Side-chain swaps in a nanobody designed against MtrB

The target was the transcription attenuation protein MtrB from Paenibacillus, with the sequence: MENQTDYIVIKAKDQGVQVFGLTRGQDTRFHHIEKLDKNEVLIAQFTDHTSAVKVRGKAVILTKHGEIHTDTD

The starting nanobody, numbered sequentially rather than by an antibody scheme, was: QWQLVESGGGLVQAGGSLRLSCTASGFSVSSHDMGWYRQTAGNEREWVALIVPNGGTFYADSVKGRFTISRDNAKNTVYLQMNSLKPEDTAVYYCTAILSGGSFARPAYWGQGTPVTVSS

A model of the two together, with the target as the first chain:
């Protein structure tokens, strides 16, 4: 039990939601894109390879600390 | 050879409680994201709850505060404790093992489903 890894859950509220994985390093780059259908759920695990996640479209992001709704901004 | 077998479904009165079980074979439930979905006739499966390897849990808004996902690693079993049940919770409940394609994961393996009926 040597690693504590944060997880988030992304639930699409509508079609066309995109979830981008980002690798921090010399340059921050998008390395992976997932497209979600309405009501589809994606689990993202933060790692050294995926150190950040960007969500485009209407979604709720569930974290251990609370919820983030992308369609209230 | 991964298999998931759900049990514990049945008929229950509104306000009642039910505990669903999902026993895995071929893999350890402690090493994978595990979840529960539910489905009513004519609709797509709806996500209900998730448990991740470090013990974190996540719930759909419709069940928060009423449902609890947990696991027993010794029995290789994931549970869904359903309290304060409503007629709207009537569905076939599916256990899923979630396969990672790197840092992102989606349901990949499903059990047969266990029907739950909540009467008013």
């Amino acid at each position: 039990m040597e690693n504590q890894t944060d997880y988030i859950v992304i639930k699409a509220k509508d079609q066309g939601v995109q979830v981008f994985g980002l690798t921090r390093g010399q340059d921050t780059r998008f390395h992976h894109i997932e497209k979600l259908d309405k009501n589809e759920v994606l689990i993202a695990q933060f790692t050294d390879h995926t150190s950040a996640v960007k969500v485009r479209g209407k979604a709720v992001i569930l974290t251990k600390h609370g919820e983030i709704h992308t369609d209230t901004d | 050879q991964w298999q998931l077998v759900e049990s514990g479904g049945g008929l229950v009165q509104a306000g009642g409680s039910l505990r669903l079980s999902c026993t895995a074979s071929g893999f350890s439930v402690s090493s994978h994201d595990m979840g529960w979905y539910r489905q009513t006739a004519g609709n797509e499966r709806e996500w209900v709850a998730l448990i991740v390897p470090n013990g974190g849990t996540f719930y759909a808004d419709s069940v928060k505060g009423r449902f609890t996902i947990s696991r027993d690693n010794a029995k290789n079993t994931v549970y869904l404790q359903m309290n304060s049940l409503k007629p709207e919770d009537t569905a076939v409940y599916y256990c899923t093992a979630i396969l990672s394609g790197g840092s992102f994961a989606r349901p990949a393996y499903w059990g047969q489903g266990t029907p739950v009926t909540v009467s008013s």

Nothing was measured experimentally, and all structures and binding effects were computational predictions.

The first step examined V52Y, which diminished predicted binding. In the starting design, Val52 in the binder's CDR2 rested against target Tyr7. With tyrosine there, the nanobody could not be placed reliably, perhaps because the larger ring lacked room. The starting sequence remained the working design.

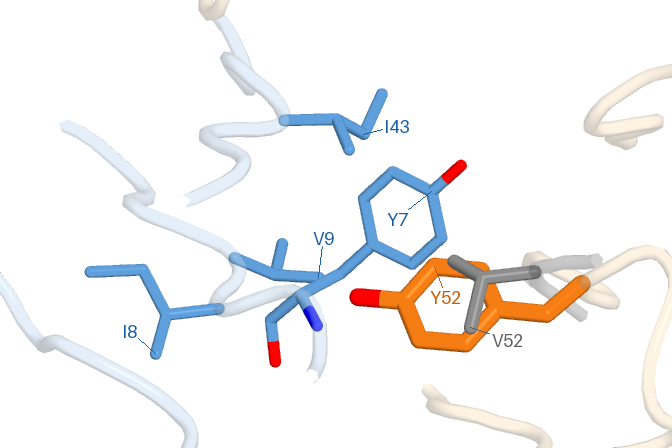
V52Y is shown with the old side chain in gray, the new one in orange, and target Tyr7, Ile8, Val9 and Ile43 in blue. Each close-up shows one of several predicted models, with close polar atoms joined by dashes; the text counts only contacts that most of the models share.

The paired swaps V52Q and P53M tended to worsen modelled binding. Both original residues lay against target Tyr7, and the variant had no dependable pose. Longer, more flexible side chains may have suited that ring less well, although neither swap could be blamed alone.

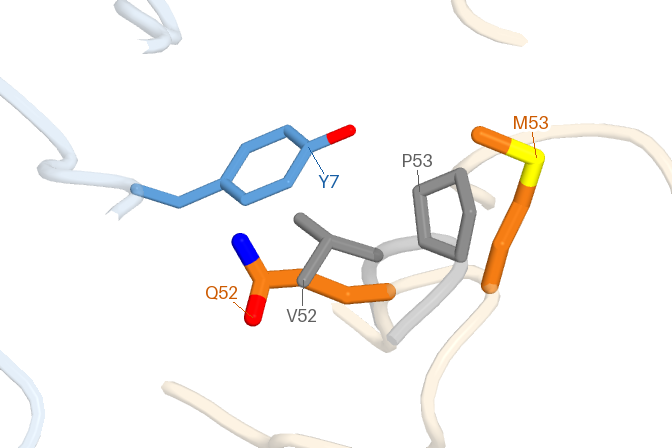
V52Q and P53M are shown beside target Tyr7.

In terms of predicted binding, F58I made the nanobody inferior to the working design. Phe58 in CDR2 had spanned target Tyr7, Val9, Leu62 and Thr63, whereas the variant's placement was uncertain. Isoleucine is also hydrophobic, so the broad, flat shape of the ring probably mattered.

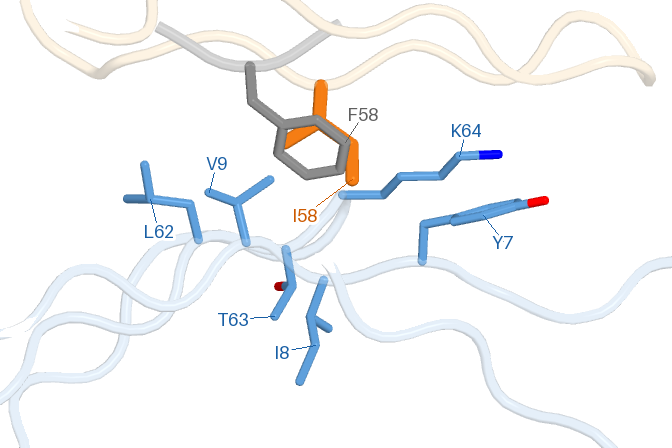
F58I is shown among target Tyr7, Val9, Leu62 and Thr63.

When the binder took on F58Q and R106Y, its computed engagement with the target was impaired. Besides removing the ring at position 58, this replaced a CDR3 arginine that formed salt bridges with target Glu34 and Glu40. No trustworthy pose emerged, and either loss could have been responsible.

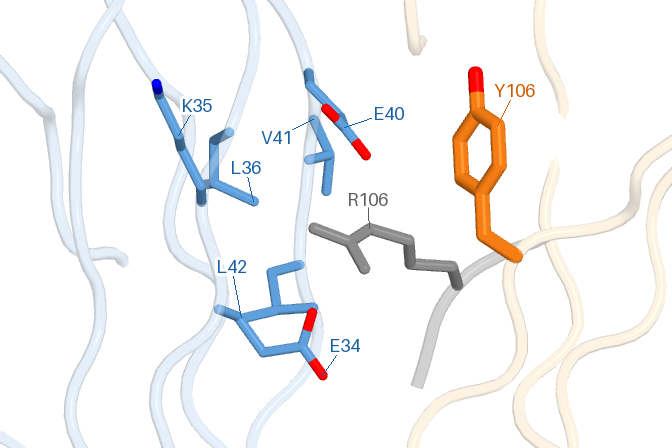
R106Y, laid onto the earlier design's pose, is shown near target Glu34, Lys35, Glu40 and Leu42.

Predicted binding with R106T worsened. In addition to its salt bridges, binder Arg106 had donated a hydrogen bond to the backbone of target Lys35 and leaned on Leu42. The variant's position was unresolved, but a short, neutral threonine would hardly have reached the same partners.

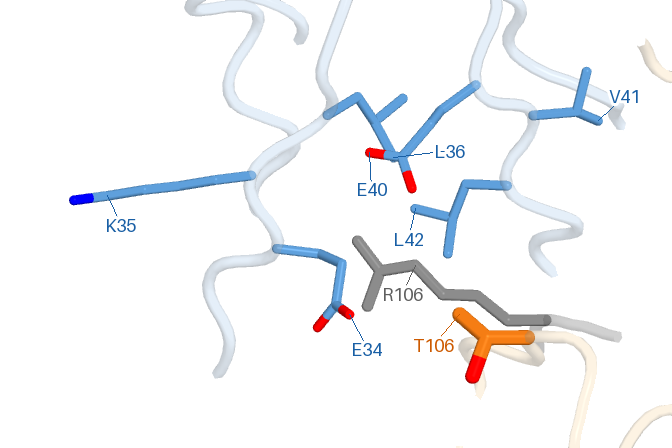
R106T is shown with target Glu34, Lys35, Glu40 and Leu42.

The next step examined F104I, which left modelled binding essentially unaffected. Phe104 in CDR3 occupied a pocket formed by target Val19, Phe20, Gly21, His32, Glu34, Leu42, Ala44 and Val53. Isoleucine reached only His32 and Ala44, while binder Asp33 came to lie against target Ile43. The contacts did not explain why this loss cost so little. The swap was not kept.

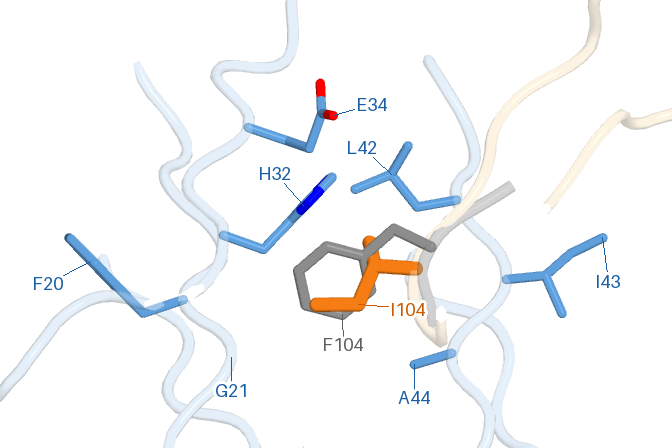
F104I is shown among target Phe20, Gly21, His32, Glu34, Leu42 and Ala44.

Together, G101R and S103L in CDR3 tended to improve predicted binding, and both entered the working design. Gly101 had made no lasting contact, and arginine only grazed target His32. Ser103 had hydrogen-bonded to target Gln45, Thr47 and Thr50, whereas leucine lay against Gly21 and Thr23. Nonpolar contact may have compensated for the lost polar bonds, but this step isolated neither swap.

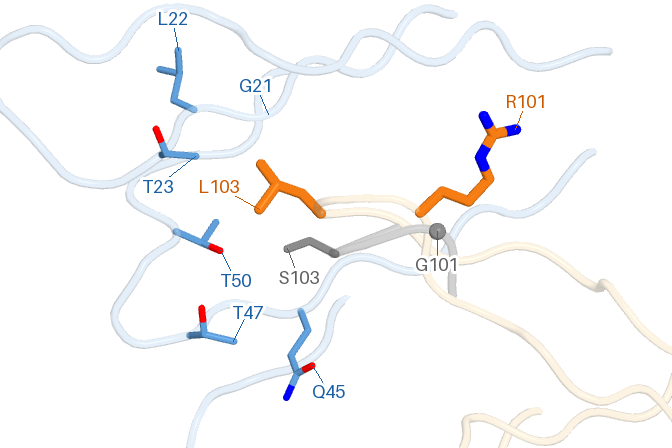
S103L and G101R are shown with target Gly21, Thr23, Gln45, Thr47 and Thr50.

N54E made the binder inferior to the new working design in expected affinity. Asn54 in CDR2 had touched target Tyr7 and hydrogen-bonded to the backbone of Thr5, and the variant could not be positioned with confidence. Glutamate is longer, charged and unable to donate a side-chain hydrogen bond, any of which might have mattered.

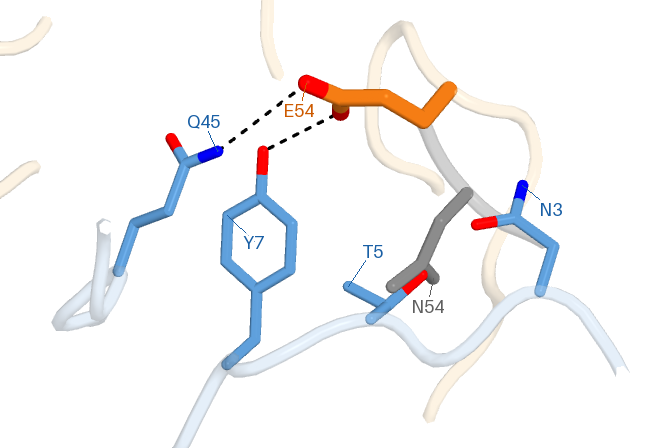
N54E is shown near target Asn3, Thr5, Tyr7 and Gln45.

When the binder took on R101Q, its modelled engagement was preserved. The glancing contact of Arg101 with target His32 disappeared, and glutamine found no steady partner, suggesting that a positive charge here contributed little. The working design retained arginine.

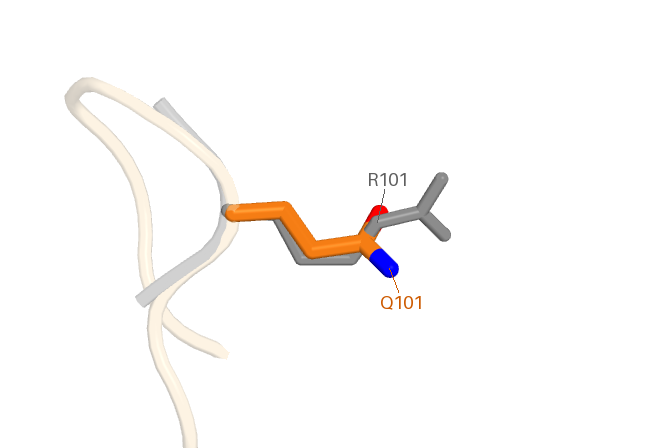
R101Q is shown with no target residue close enough to be drawn.

Predicted binding with D33A improved greatly, and the swap was carried forward. Asp33 in the binder's CDR1 had only brushed target Tyr7 and Ile43, and alanine kept a light touch on Ile43. Elsewhere, binder Leu50 gained contact with target Val9, and binder Leu103 formed a backbone hydrogen bond with target Gln45. The likely benefit was the removal of a carboxylate that sat beside a hydrophobic surface with no partner to offset its loss of water.

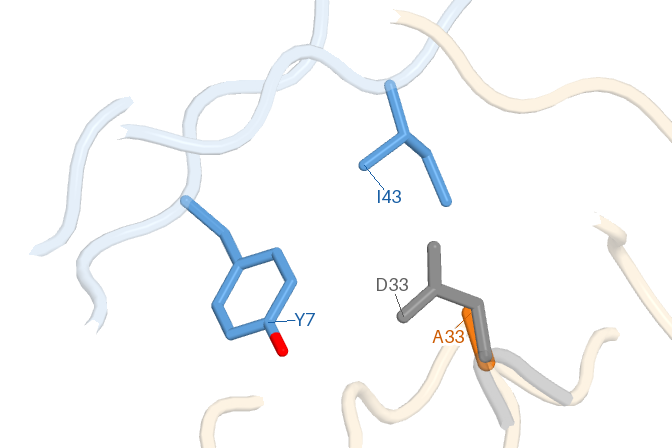
D33A is shown beside target Tyr7 and Ile43.

R106H was examined next and diminished computed binding. Histidine still met target Leu42, but lost the salt bridges to Glu34 and Glu40 and the bond to the Lys35 backbone, presumably because it is shorter and mostly uncharged. New contacts elsewhere, including a hydrogen bond from binder Ser100 to target Gln45, did not compensate.

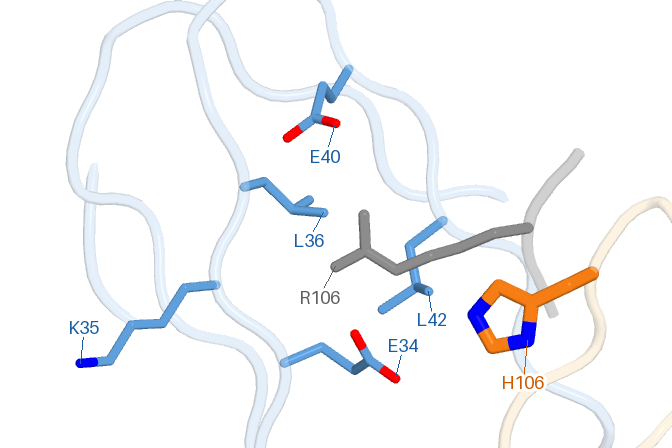
R106H is shown with target Glu34, Lys35, Glu40 and Leu42.

The swap F104L worsened predicted binding severely. Leucine kept target Leu42 and Ala44 and reached Ile33, but gave up Val19, Gly21, His32 and Glu34. Binder Leu50 and Leu103 also parted from target Val9 and Thr23, respectively. The ring appeared to fill this pocket better in the current design, although the earlier tolerance of isoleucine suggested that its value depended on the surrounding sequence or on the replacement.

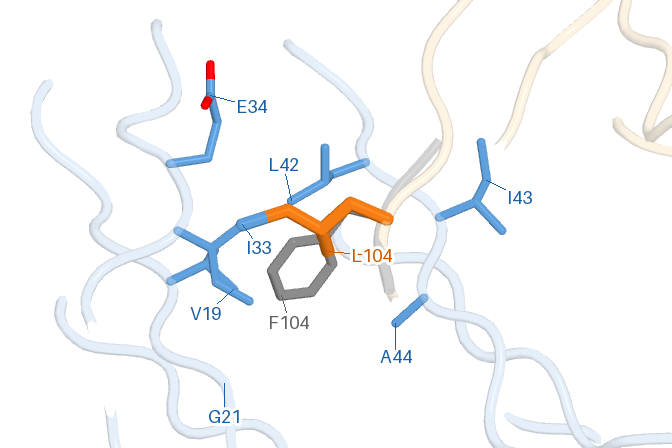
F104L is shown among target Val19, Gly21, Ile33, Glu34, Leu42 and Ala44.

In modelled affinity, V52T with L103S left the binder on par with the working design, and neither was adopted. Threonine, similar in shape to valine, maintained the contact with target Tyr7. Serine kept the backbone bond to target Gln45 and traded contact with Gly21 and Thr23 for a hydrogen bond to Thr50. Position 103 thus seemed to accept either chemistry, leaving the source of the earlier gain from G101R and S103L unsettled.

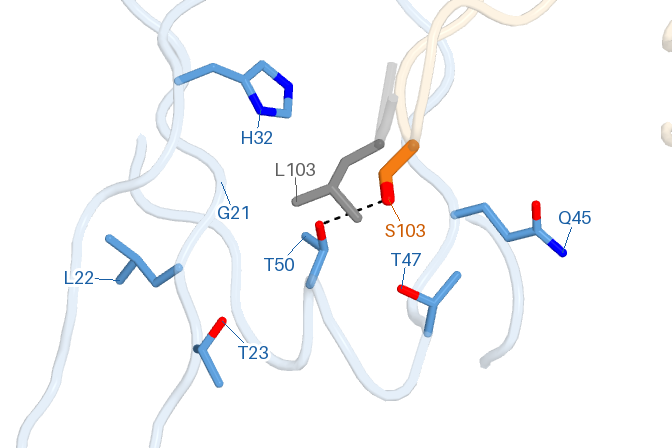
L103S is shown with target Gly21, Thr23, Gln45 and Thr50.

Once the binder carried N54Y, its predicted engagement was impaired. Tyrosine lay against target Asn3, abandoning the asparagine's contact with Tyr7 and its bond to the Thr5 backbone, while binder Leu50 lost target Val9. Taken with N54E, this suggested that the site suited a small, neutral amide.

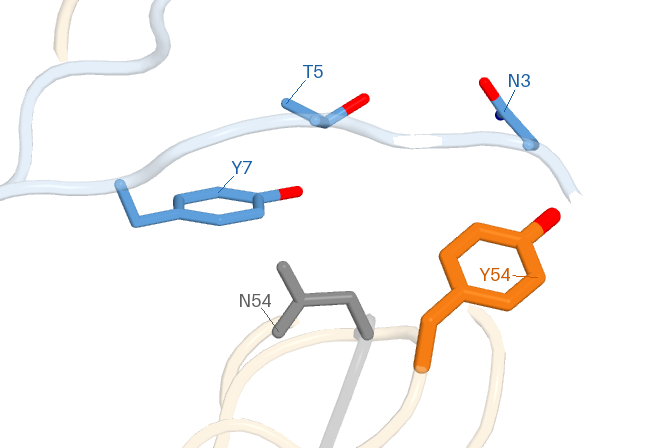
N54Y is shown near target Asn3, Thr5 and Tyr7.

Computed binding with P53L worsened. Proline had sat against target Tyr7, which leucine scarcely reached, and a new hydrogen bond between binder Ser100 and target Gln45 did not make up the difference. The rigid proline may have held CDR2 in a shape that fitted the tyrosine.

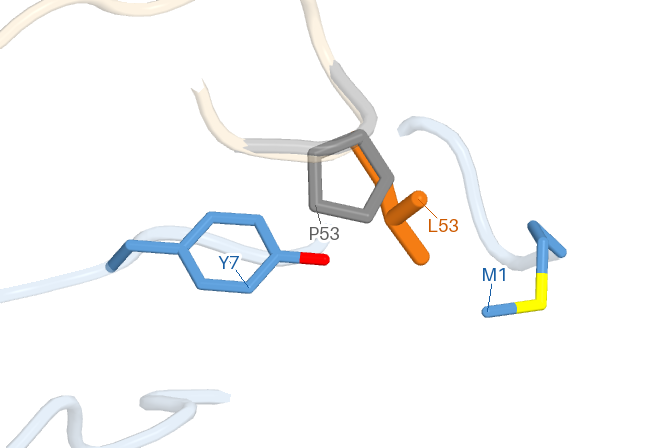
P53L is shown beside target Met1 and Tyr7.

The following step combined V52W and F104I, which greatly diminished predicted binding. Tryptophan reached target Ile43 as well as Tyr7, while isoleucine touched only Ile33 and Leu42, leaving most of the phenylalanine's partners. The nanobody shifted, and its Leu103 moved from target Gly21 and Thr23 to Ile33 and Ala44. Crowding at position 52 and an underfilled pocket at 104 were both plausible causes.

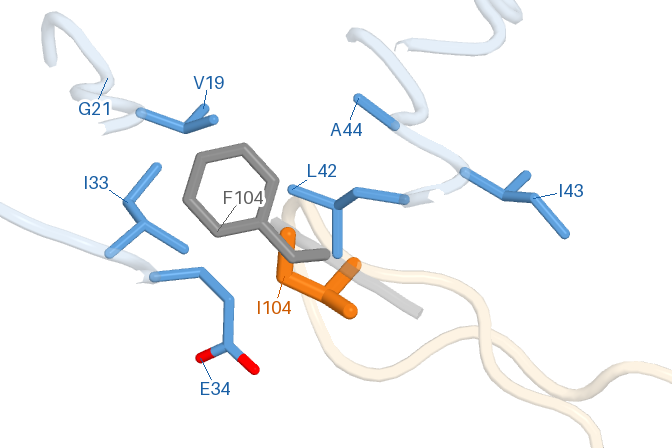
F104I is shown among target Val19, Gly21, Ile33, Glu34, Leu42 and Ala44.

The pair V52S and F104L also worsened modelled binding sharply. Serine still met target Tyr7, but leucine, while retaining Glu34, Leu42 and Ala44, lost Val19, Gly21 and His32. Because F104L alone had caused a large decline, this step revealed little about serine at position 52.

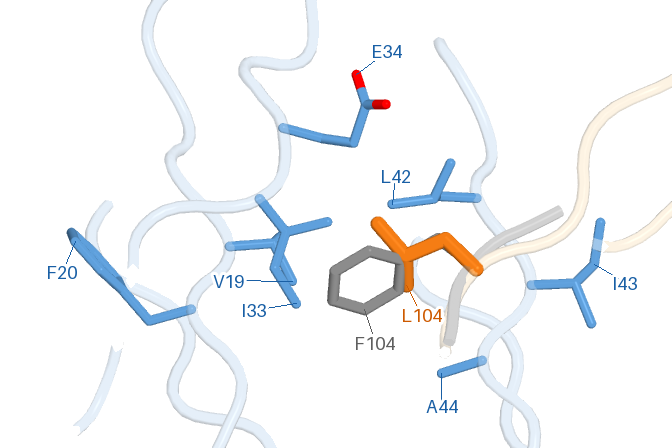
F104L is shown with target Val19, Phe20, Glu34, Leu42 and Ala44.

In terms of predicted binding, I98F made the nanobody superior to the working design, and it was kept. Both the old and new residues at this CDR3 position rested on target Ile43, which binder Val52 now reached as well. The larger ring probably covered this hydrophobic side chain more completely.

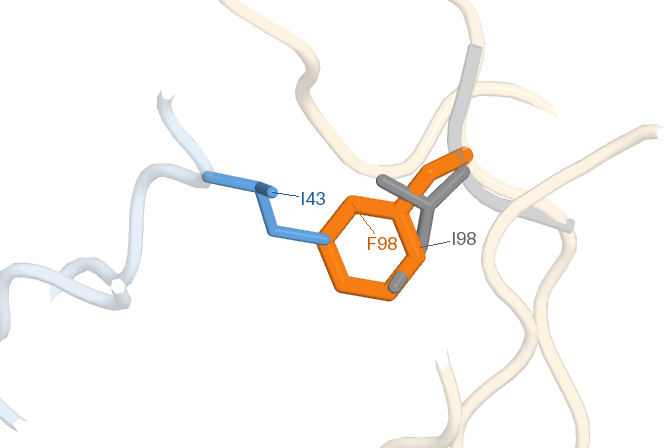
I98F is shown beside target Ile43.

When the binder took on R106G, its expected engagement was impaired. Glycine merely skimmed target Val41 and Leu42, with no side chain to engage Glu34, Glu40 or the Lys35 backbone. Binder Leu103 also lost its backbone bond to target Gln45 and its contact with Thr50, hinting that the loop had loosened.

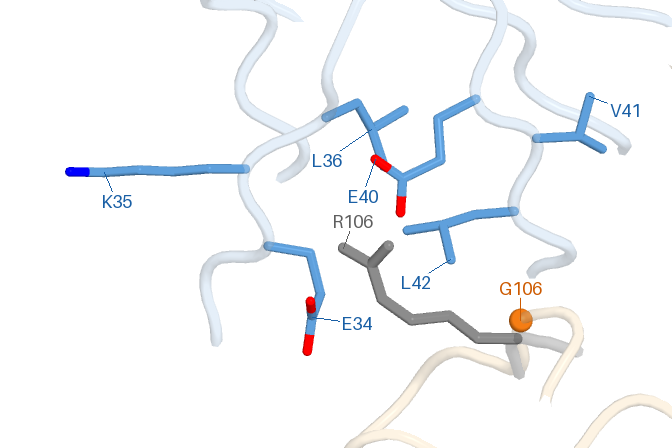
R106G is shown with target Glu34, Lys35, Glu40, Val41 and Leu42.

The best design overall carried D33A, I98F, G101R and S103L, and was predicted to bind far better than the start, with a confidently modelled interface. Its sequence was: QWQLVESGGGLVQAGGSLRLSCTASGFSVSSHAMGWYRQTAGNEREWVALIVPNGGTFYADSVKGRFTISRDNAKNTVYLQMNSLKPEDTAVYYCTAFLSRGLFARPAYWGQGTPVTVSS

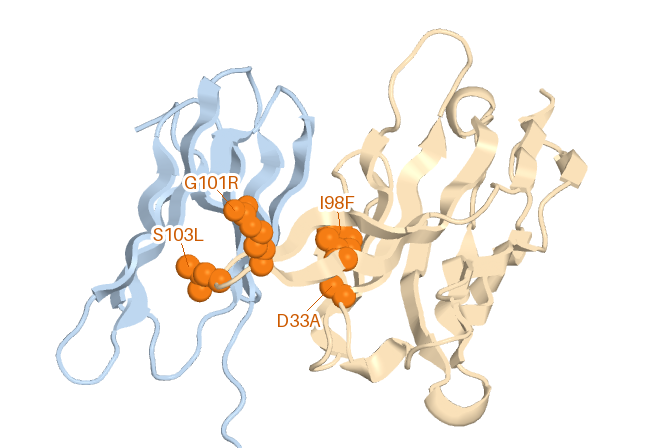
The final complex is shown with the target in pale blue, the binder in pale orange, and the side chains that differ from the start as orange spheres.

The predictions favored a CDR3 that paired its backbone with a target strand, through binder Leu103 to target Gln45 and binder Ala105 to target Ile43. From this loop, Phe104 filled the pocket lined by target Val19, His32, Glu34, Leu42 and Ala44, and Arg106 supplied a long, positive side chain for target Glu34 and Glu40. Around target Ile43, the preference was for an aromatic ring at binder position 98 and a small, uncharged residue at 33. Binder positions 101 and 103 appeared more permissive.

In CDR2, the predictions favored compact residues around target Tyr7, namely valine or perhaps threonine at 52, proline at 53 and asparagine at 54, with Phe58 covering target Val9, Leu62 and Thr63. Binder Trp47 and Leu50 added hydrophobic contact and binder Lys64 formed a salt bridge with target Glu67, although none of these was varied. The features to avoid in the binder, by these predictions, were an aspartate at 33, bulky residues at 52 to 54, loss of the ring at 58, leucine at 104, and any replacement at 106 that gave up the arginine's reach and charge.